User: The target is a bacterial transcriptional coactivator p15 (PC4) C-terminal domain-containing protein.

Target sequence: MKQVAQLDVTDNKRLVLSIGEFRGAERVDLRQYVKVKDTDEYIPTPKGINFSAEWIDDFVKMVEKLKEN

Starting antibody Fv, each chain numbered sequentially: VH: EVQLVQSGAEVKKPGSSVKVSCKASGYTFTDHSISWVRQAPGQGLEWMGVIIPKIDETNYAQKFQGRVTITADESTSTAYMELSSLRSEDTAVYYCARSPSNYYPNILYWGQGTLVTVSS VL: NFMLTQPHSVSESPGKTVTISCTRSSGSISDSYVQWYQQRPGSAPTTVIYEDSKRPSGVPDRFSGSIDSSSNSASLTISGLKTEDEADYYCQSIDPNTWGAVFGGGTKLTVL

The predicted pose of the binder on its target:
Amino acid sequence: MKQVAQLDVTDNKRLVLSIGEFRGAERVDLRQYVKVKDTDEYIPTPKGINFSAEWIDDFVKMVEKLKEN
Amino acid sequence: EVQLVQSGAEVKKPGSSVKVSCKASGYTFTDHSISWVRQAPGQGLEWMGVIIPKIDETNYAQKFQGRVTITADESTSTAYMELSSLRSEDTAVYYCARSPSNYYPNILYWGQGTLVTVSS
Amino acid sequence: NFMLTQPHSVSESPGKTVTISCTRSSGSISDSYVQWYQQRPGSAPTTVIYEDSKRPSGVPDRFSGSIDSSSNSASLTISGLKTEDEADYYCQSIDPNTWGAVFGGGTKLTVL
């Protein structure tokens, strides 16, 4: 998975947006990562979602509703 | 060389709790996640949850959320599973199981199992 | 949030080939890896296939795993059947969202 964006939530937690191929299909992953104590390493956690890249436009449309009154 | 050695069989009363231990050896304890899986008599395998020792994070199956607590002690290379509010339906063999991944709950190595019997 | 369905039992003669299916109820079998576990009576399970088709050290190459996207299923194939292969076999996959593990219901293999 290639990281395309991140949001630093706390000193030791990130929300990471990634895209990559699995078995010839492109997948999007949005997931919490947590810092390994006493390192600069972050590893992914079970808190996230994973979906087909064919849904990217629908996902963006859904997220844009948060900006509507 | 990888070994997961579990604590011995237990007999428990309904409403009590049980805590099963799983001592790991033959690898760096924090480099691999540990799942707990149970099997009721004559039944199939049922995943209960996983711990990621490197970051002390857990993920529980919805069925056990609120009753199960999975912990890890790096200093003793031991994982624990505690199941509370026991019922007769919780009678099962409980397995700890190690992933090839430091976070993903697929399984490569299994412990020997711990029989927990819940009877009145 | 899916189920994995296996045949309840299969049987075959020594020296023959058997295939055990594992069909995913919703979403695609291709969304995550499939593992296979062997459990002999009275024993803990052991891993015979992980990541669809990989064999752990010590598992003979007569055990093989495959994925078929068109039938939404995984398969464990055992060739050159031996009486020692008589066991229960479980498939397992992982929900790519929650990382919850899901087991199939198990298949009893009888070697007659």

Expert: All structures and effects here come from computation, not experiment.

User: Should VH p.Tyr103Val + p.Tyr104Lys be avoided? In CDR-H3, Tyr103 rests on target Pro44, while Tyr104 has no lasting contact.

Expert: No, it boosts predicted binding and becomes the reference. Val103 only grazes target Ile43 and Pro44, and Lys104 stays unengaged, so the contacts don't explain the gain.

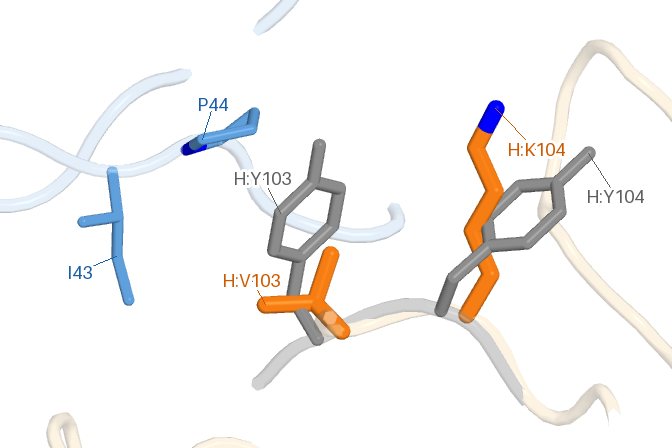
VH p.Tyr103Val + p.Tyr104Lys, with old side chains gray, new ones orange, and target Ile43 and Pro44 blue. Here and below, any dashes link polar atoms that lie close in one sampled model; the text goes by what most predictions agree on, which may be fewer bonds.

User: Consider VL p.Pro96Trp + p.Asn97Trp in CDR-L3. Both original backbones hydrogen-bond to target Arg31. Pro96 also touches target Asn50, while Asn97 bonds to that residue's backbone and touches target Ile49. Does the mutant raise, lower, or preserve binding?

Expert: It lowers predicted binding sharply. The tryptophans keep the packing but lose those hydrogen bonds, and VL Trp99 leaves target Pro44 and Thr45. Their bulk probably distorts a closely fitted loop.

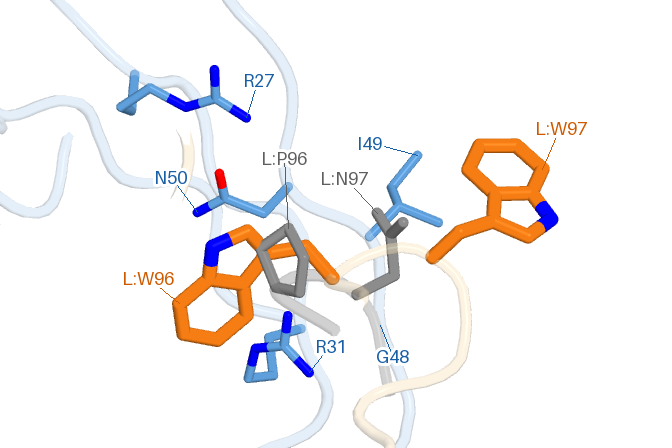
VL p.Pro96Trp + p.Asn97Trp beside target Arg31, Ile49 and Asn50.

User: What does VH p.Val103Glu + VL p.Asp31Gly + VL p.Trp99His do? Val103 grazes target Ile43 and Pro44, Asp31 salt-bridges target Arg27, and Trp99 covers target Arg31 and Pro44 through Pro46.

Expert: It weakens modelled binding. Gly31 loses the bridge, His99 retains only target Arg31 and Pro46, and Glu103 meets target Pro44 but approaches its like-charged Glu41. These costs apparently outweigh new salt bridges from CDR-H2.

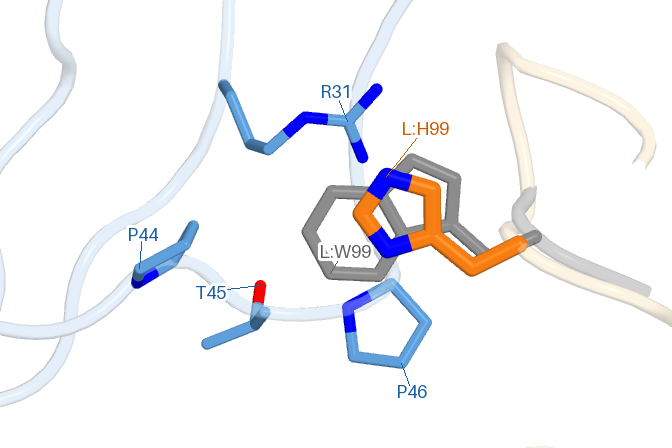
VL p.Trp99His with target Arg31, Pro44, Thr45 and Pro46.

User: Should VL p.Ser30Glu + p.Asp31His + p.Tyr33Ile be avoided? In CDR-L1, Ser30's backbone bonds to target Arg23, Asp31 pairs with target Arg27, and Tyr33 lies against target Phe22.

Expert: Yes, predicted binding drops. Ile33 still reaches Phe22, but Glu30 loses the backbone bond, and His31 trades the salt bridge for hydrogen bonding and packing. A looser hold on both arginines may be responsible.

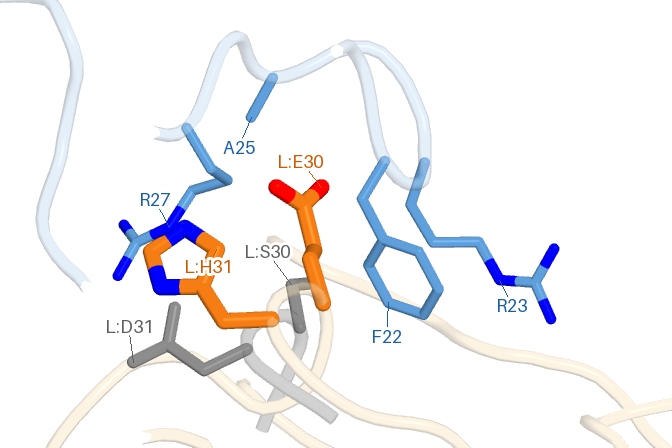
VL p.Ser30Glu + p.Asp31His near target Phe22, Arg23 and Arg27.

User: Consider VH p.Val103Leu + VL p.Ser30Lys + VL p.Tyr33Arg. Val103 skims target Ile43 and Pro44, Ser30 bonds to target Arg23, and Tyr33 contacts target Phe22. Does binding rise, fall, or hold?

Expert: It is predicted to fall. Leu103 meets Pro44, Lys30 bonds to Arg23, and Arg33 keeps Phe22. However, Arg33 puts positive charge beside Arg23, which loses its bond to VL Ile29, so repulsion is plausible.

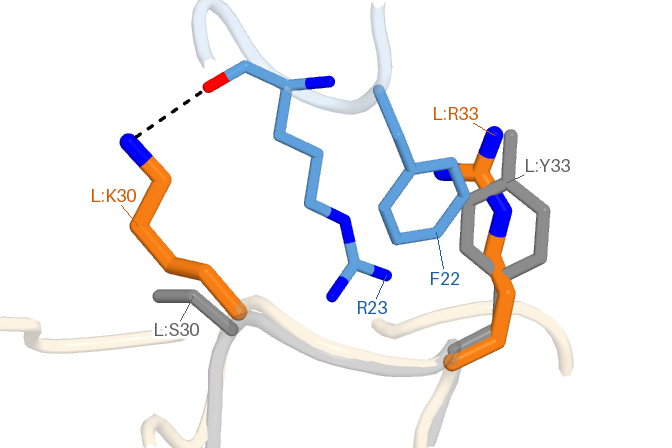
VL p.Ser30Lys + p.Tyr33Arg beside target Phe22 and Arg23.

User: What does VH p.Ser99Glu + VH p.Val103Asn + VL p.Ile94Ala do? Only Val103 reaches the target, brushing its Ile43 and Pro44.

Expert: It strengthens predicted binding and becomes the reference. Asn103 settles against Pro44, while Glu99 and Ala94 make no stable contact. That packing may help, though the mutations' effects can't be separated.

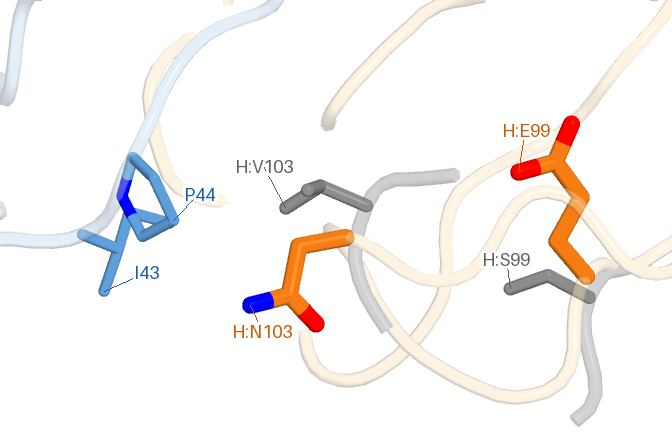
VH p.Ser99Glu + p.Val103Asn with target Ile43 and Pro44.

User: Should VH p.Ser33Ala + VH p.Pro100Lys + VL p.Gly100Asp be avoided? None of the original residues consistently touches the target.

Expert: Not necessarily; it's about neutral in the prediction, and the reference stays. The replacements don't engage either. VH Asn103 slips off target Pro44, suggesting that contact is dispensable.

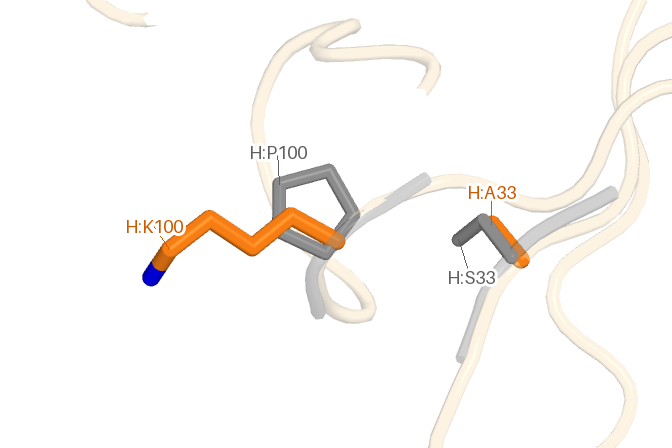
VH p.Ser33Ala + p.Pro100Lys, with no target residue close enough to draw.

User: Consider VH p.Ile55Leu + VL p.Asn97Arg. Ile55, in CDR-H2, nestles against target Val34, Val36 and Ile43; Asn97 engages target Arg31, Ile49 and Asn50. Does this raise, lower, or preserve binding?

Expert: It greatly lowers expected binding, and no reliable pose emerges. Leucine's different branching might fit the hydrophobic patch poorly, or arginine might repel Arg31, but both ideas are conjecture.

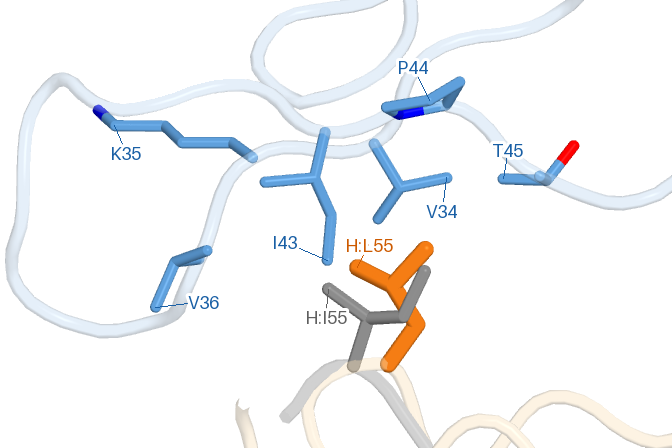
VH p.Ile55Leu laid onto the earlier pose, near target Val34, Val36 and Ile43.

User: What does VL p.Asp31Lys + p.Val34Trp + p.Asn97Phe do? Asp31 pairs with target Arg27, Val34 grazes target Arg23, and Asn97 bonds to target Arg31 and Asn50.

Expert: It weakens predicted binding severely, leaving the antibody's placement uncertain. Reversing the charge facing Arg27 and adding two bulky rings could each contribute.

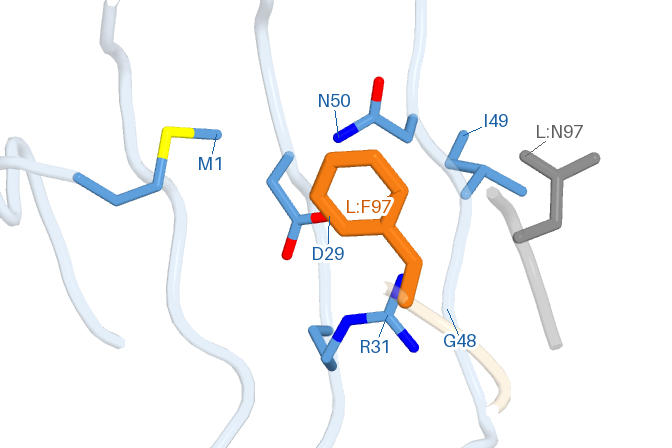
VL p.Asn97Phe laid onto the earlier pose, near target Arg31, Ile49 and Asn50.

User: Should VL p.Ile29Asp + p.Thr98Val be avoided? Ile29's backbone bonds to target Arg23, and Thr98 brushes target Pro46.

Expert: Yes, modelled binding drops steeply. Asp29 salt-bridges target Arg27 and reaches target Ser52 and Trp55, while Val98 sits free. VL Asp31 switches from Arg27 to Arg23, and VL Ser30 and Asn97 lose their backbone bonds to target arginines. The new acid seems to pull the interface out of register.

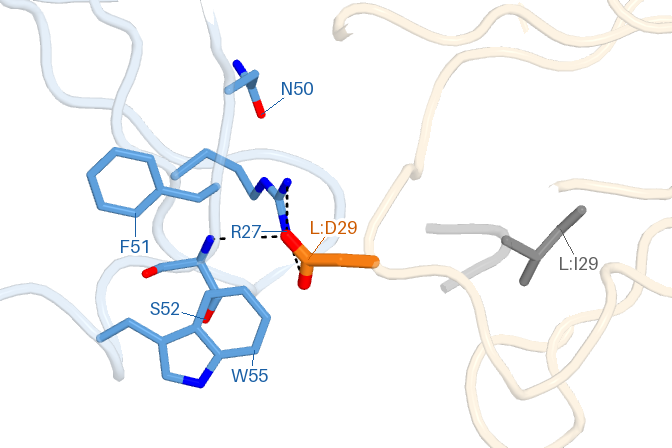
VL p.Ile29Asp near target Arg27, Ser52 and Trp55, with the old binder laid onto the new pose.

User: Consider VH p.Asn59Val + VL p.Ser30Thr + VL p.Asp52Tyr. Asn59 touches target Pro46, while target Arg23 bonds to Ser30's backbone and salt-bridges Asp52 in CDR-L2. Does binding rise, fall, or hold?

Expert: Predicted binding falls sharply. Val59 keeps Pro46, and Tyr52 lies against target Phe22 and Arg23. However, Arg23 loses the salt bridge and its bonds to VL positions 30 and 32, which packing probably cannot replace.

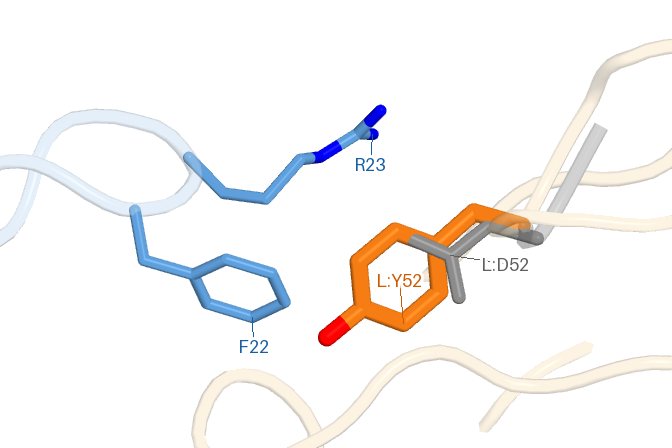
VL p.Asp52Tyr beside target Phe22 and Arg23.

User: What does VH p.Glu99Ser + VH p.Asn103Tyr + VL p.Ala94Ile do? It restores three starting residues; of those replaced, only Asn103 has a steady partner, target Pro44.

Expert: It weakens computed binding. Tyr103 touches both target Ile43 and Pro44, and the others remain unengaged, so the contacts offer no clear reason.

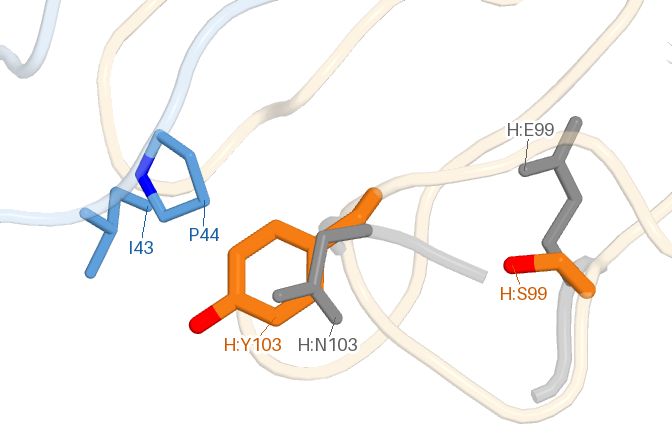
VH p.Glu99Ser + p.Asn103Tyr with target Ile43 and Pro44.

User: Should VH p.Asn103Tyr + VL p.Ser32Asp + VL p.Asn97Asp be avoided? Asn103 meets target Pro44, Ser32's backbone bonds to target Arg23, and Asn97 engages target Arg31, Ile49 and Asn50.

Expert: Yes, expected binding drops. All those contacts persist, leaving the cause unclear. One possibility is the cost of partly burying new charges.

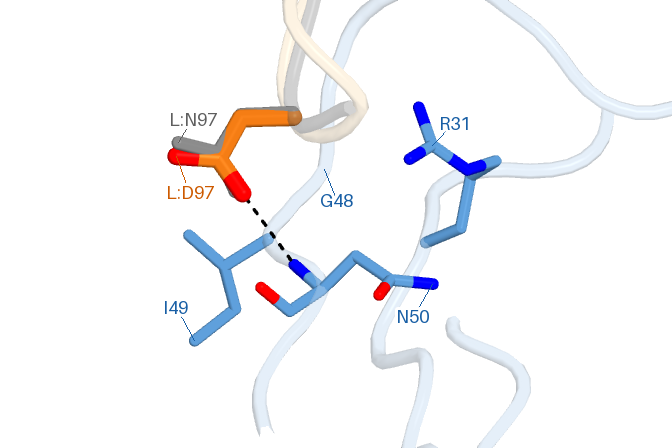
VL p.Asn97Asp beside target Arg31, Ile49 and Asn50.

User: Consider VH p.Asn106Glu + VL p.Pro56Phe + VL p.Gly100Asp, all at positions without steady target contact. Does it raise, lower, or preserve binding?

Expert: It raises predicted binding and becomes the reference. None of the new residues engages the target, so the effect may be indirect, through loop shape or attraction to this arginine-rich surface. VL p.Gly100Asp also appears in the neutral mutant, and no single mutation can take credit.

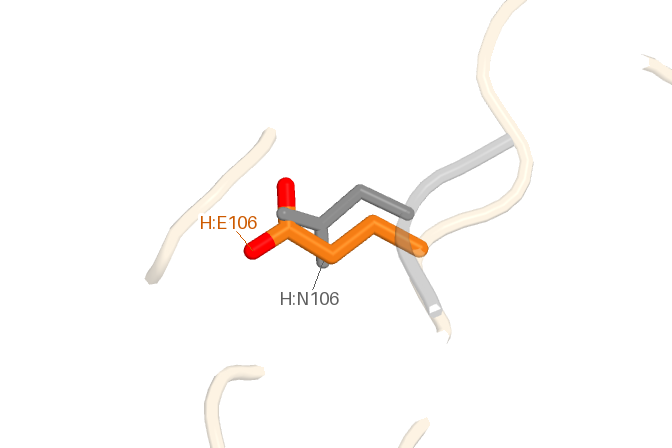
VH p.Asn106Glu, with no target residue close enough to draw.

User: What does VH p.Ile55Tyr + VL p.Ser30Gly + VL p.Tyr33Val do? Ile55 sits on target Val34, Val36 and Ile43, Ser30 bonds to target Arg23, and Tyr33 meets target Phe22.

Expert: It weakens modelled binding drastically. The pose is too uncertain to read contacts from, but disturbing both chains' footholds together may be the cause.

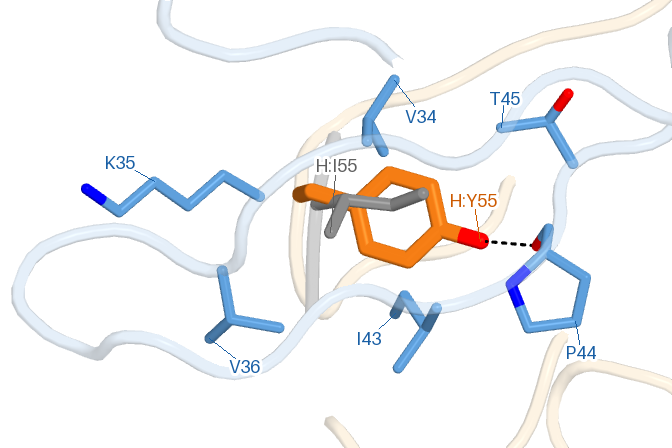
VH p.Ile55Tyr near target Val34, Val36 and Ile43.

User: Should VL p.Ser32Asp + p.Tyr33Lys + p.Thr98Ile be avoided? Ser32 bonds to target Arg23, Tyr33 rests on target Phe22, and Thr98 skims target Pro46 and Gly48.

Expert: Yes, predicted binding drops greatly. Those contacts survive, although VH Glu57 leaves target Thr45 and VH Asn103 leaves target Pro44. Lysine may substitute poorly for an aromatic ring near Arg23, but the contacts hardly explain so large a loss.

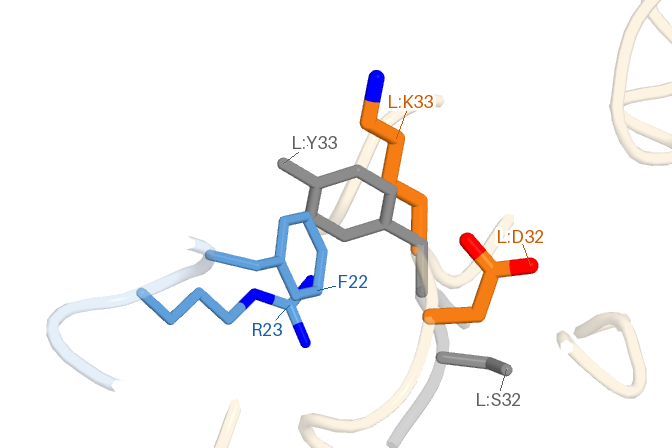
VL p.Ser32Asp + p.Tyr33Lys beside target Phe22 and Arg23.

User: Which design is best overall?

Expert: The latest reference, with a confidently modelled interface and far better predicted binding than the start. It carries VH p.Ser99Glu + p.Tyr103Asn + p.Tyr104Lys + p.Asn106Glu and VL p.Pro56Phe + p.Ile94Ala + p.Gly100Asp.

Final sequence: VH: EVQLVQSGAEVKKPGSSVKVSCKASGYTFTDHSISWVRQAPGQGLEWMGVIIPKIDETNYAQKFQGRVTITADESTSTAYMELSSLRSEDTAVYYCAREPSNNKPEILYWGQGTLVTVSS VL: NFMLTQPHSVSESPGKTVTISCTRSSGSISDSYVQWYQQRPGSAPTTVIYEDSKRFSGVPDRFSGSIDSSSNSASLTISGLKTEDEADYYCQSADPNTWDAVFGGGTKLTVL

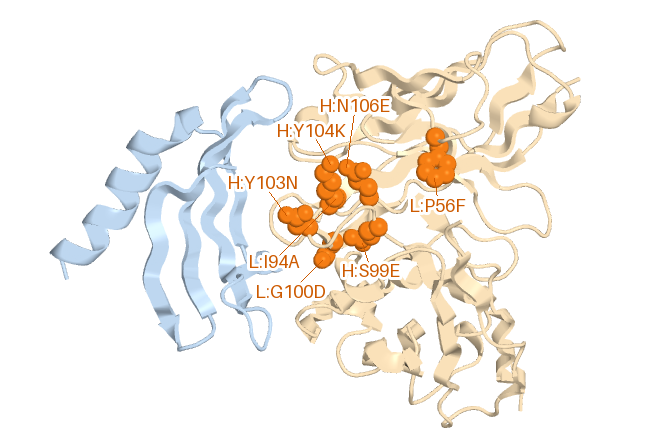
The final complex, with the target pale blue, the binder pale orange, and side chains differing from the start as orange spheres.

User: What does this target want from a binder?

Expert: The predictions favor preserving the VL network around the target's arginines. That means acidic VL Asp31 and Asp52 facing target Arg27 and Arg23 respectively, the backbones of VL Ile29, Ser30 and Ser32 holding Arg23, and aromatic VL Tyr33 on target Phe22. Compact VL Pro96 and neutral, polar Asn97 suit target Arg31 and Asn50, while VL Trp99's broad ring spans target Arg31 and Pro44 through Pro46.

In VH, they favor keeping branched, hydrophobic Ile55 on target Val34, Val36 and Ile43, and they accommodate a modest asparagine at 103. The predicted gains come from mutants altering CDR-H3 and positions without direct contact.

They disfavor bulk at VL 96 and 97, positive charge in CDR-L1, losing either VL salt bridge, and adding acids to CDR-L1 merely because arginines are nearby. Since every mutant combines mutations, these single-position preferences remain inferences.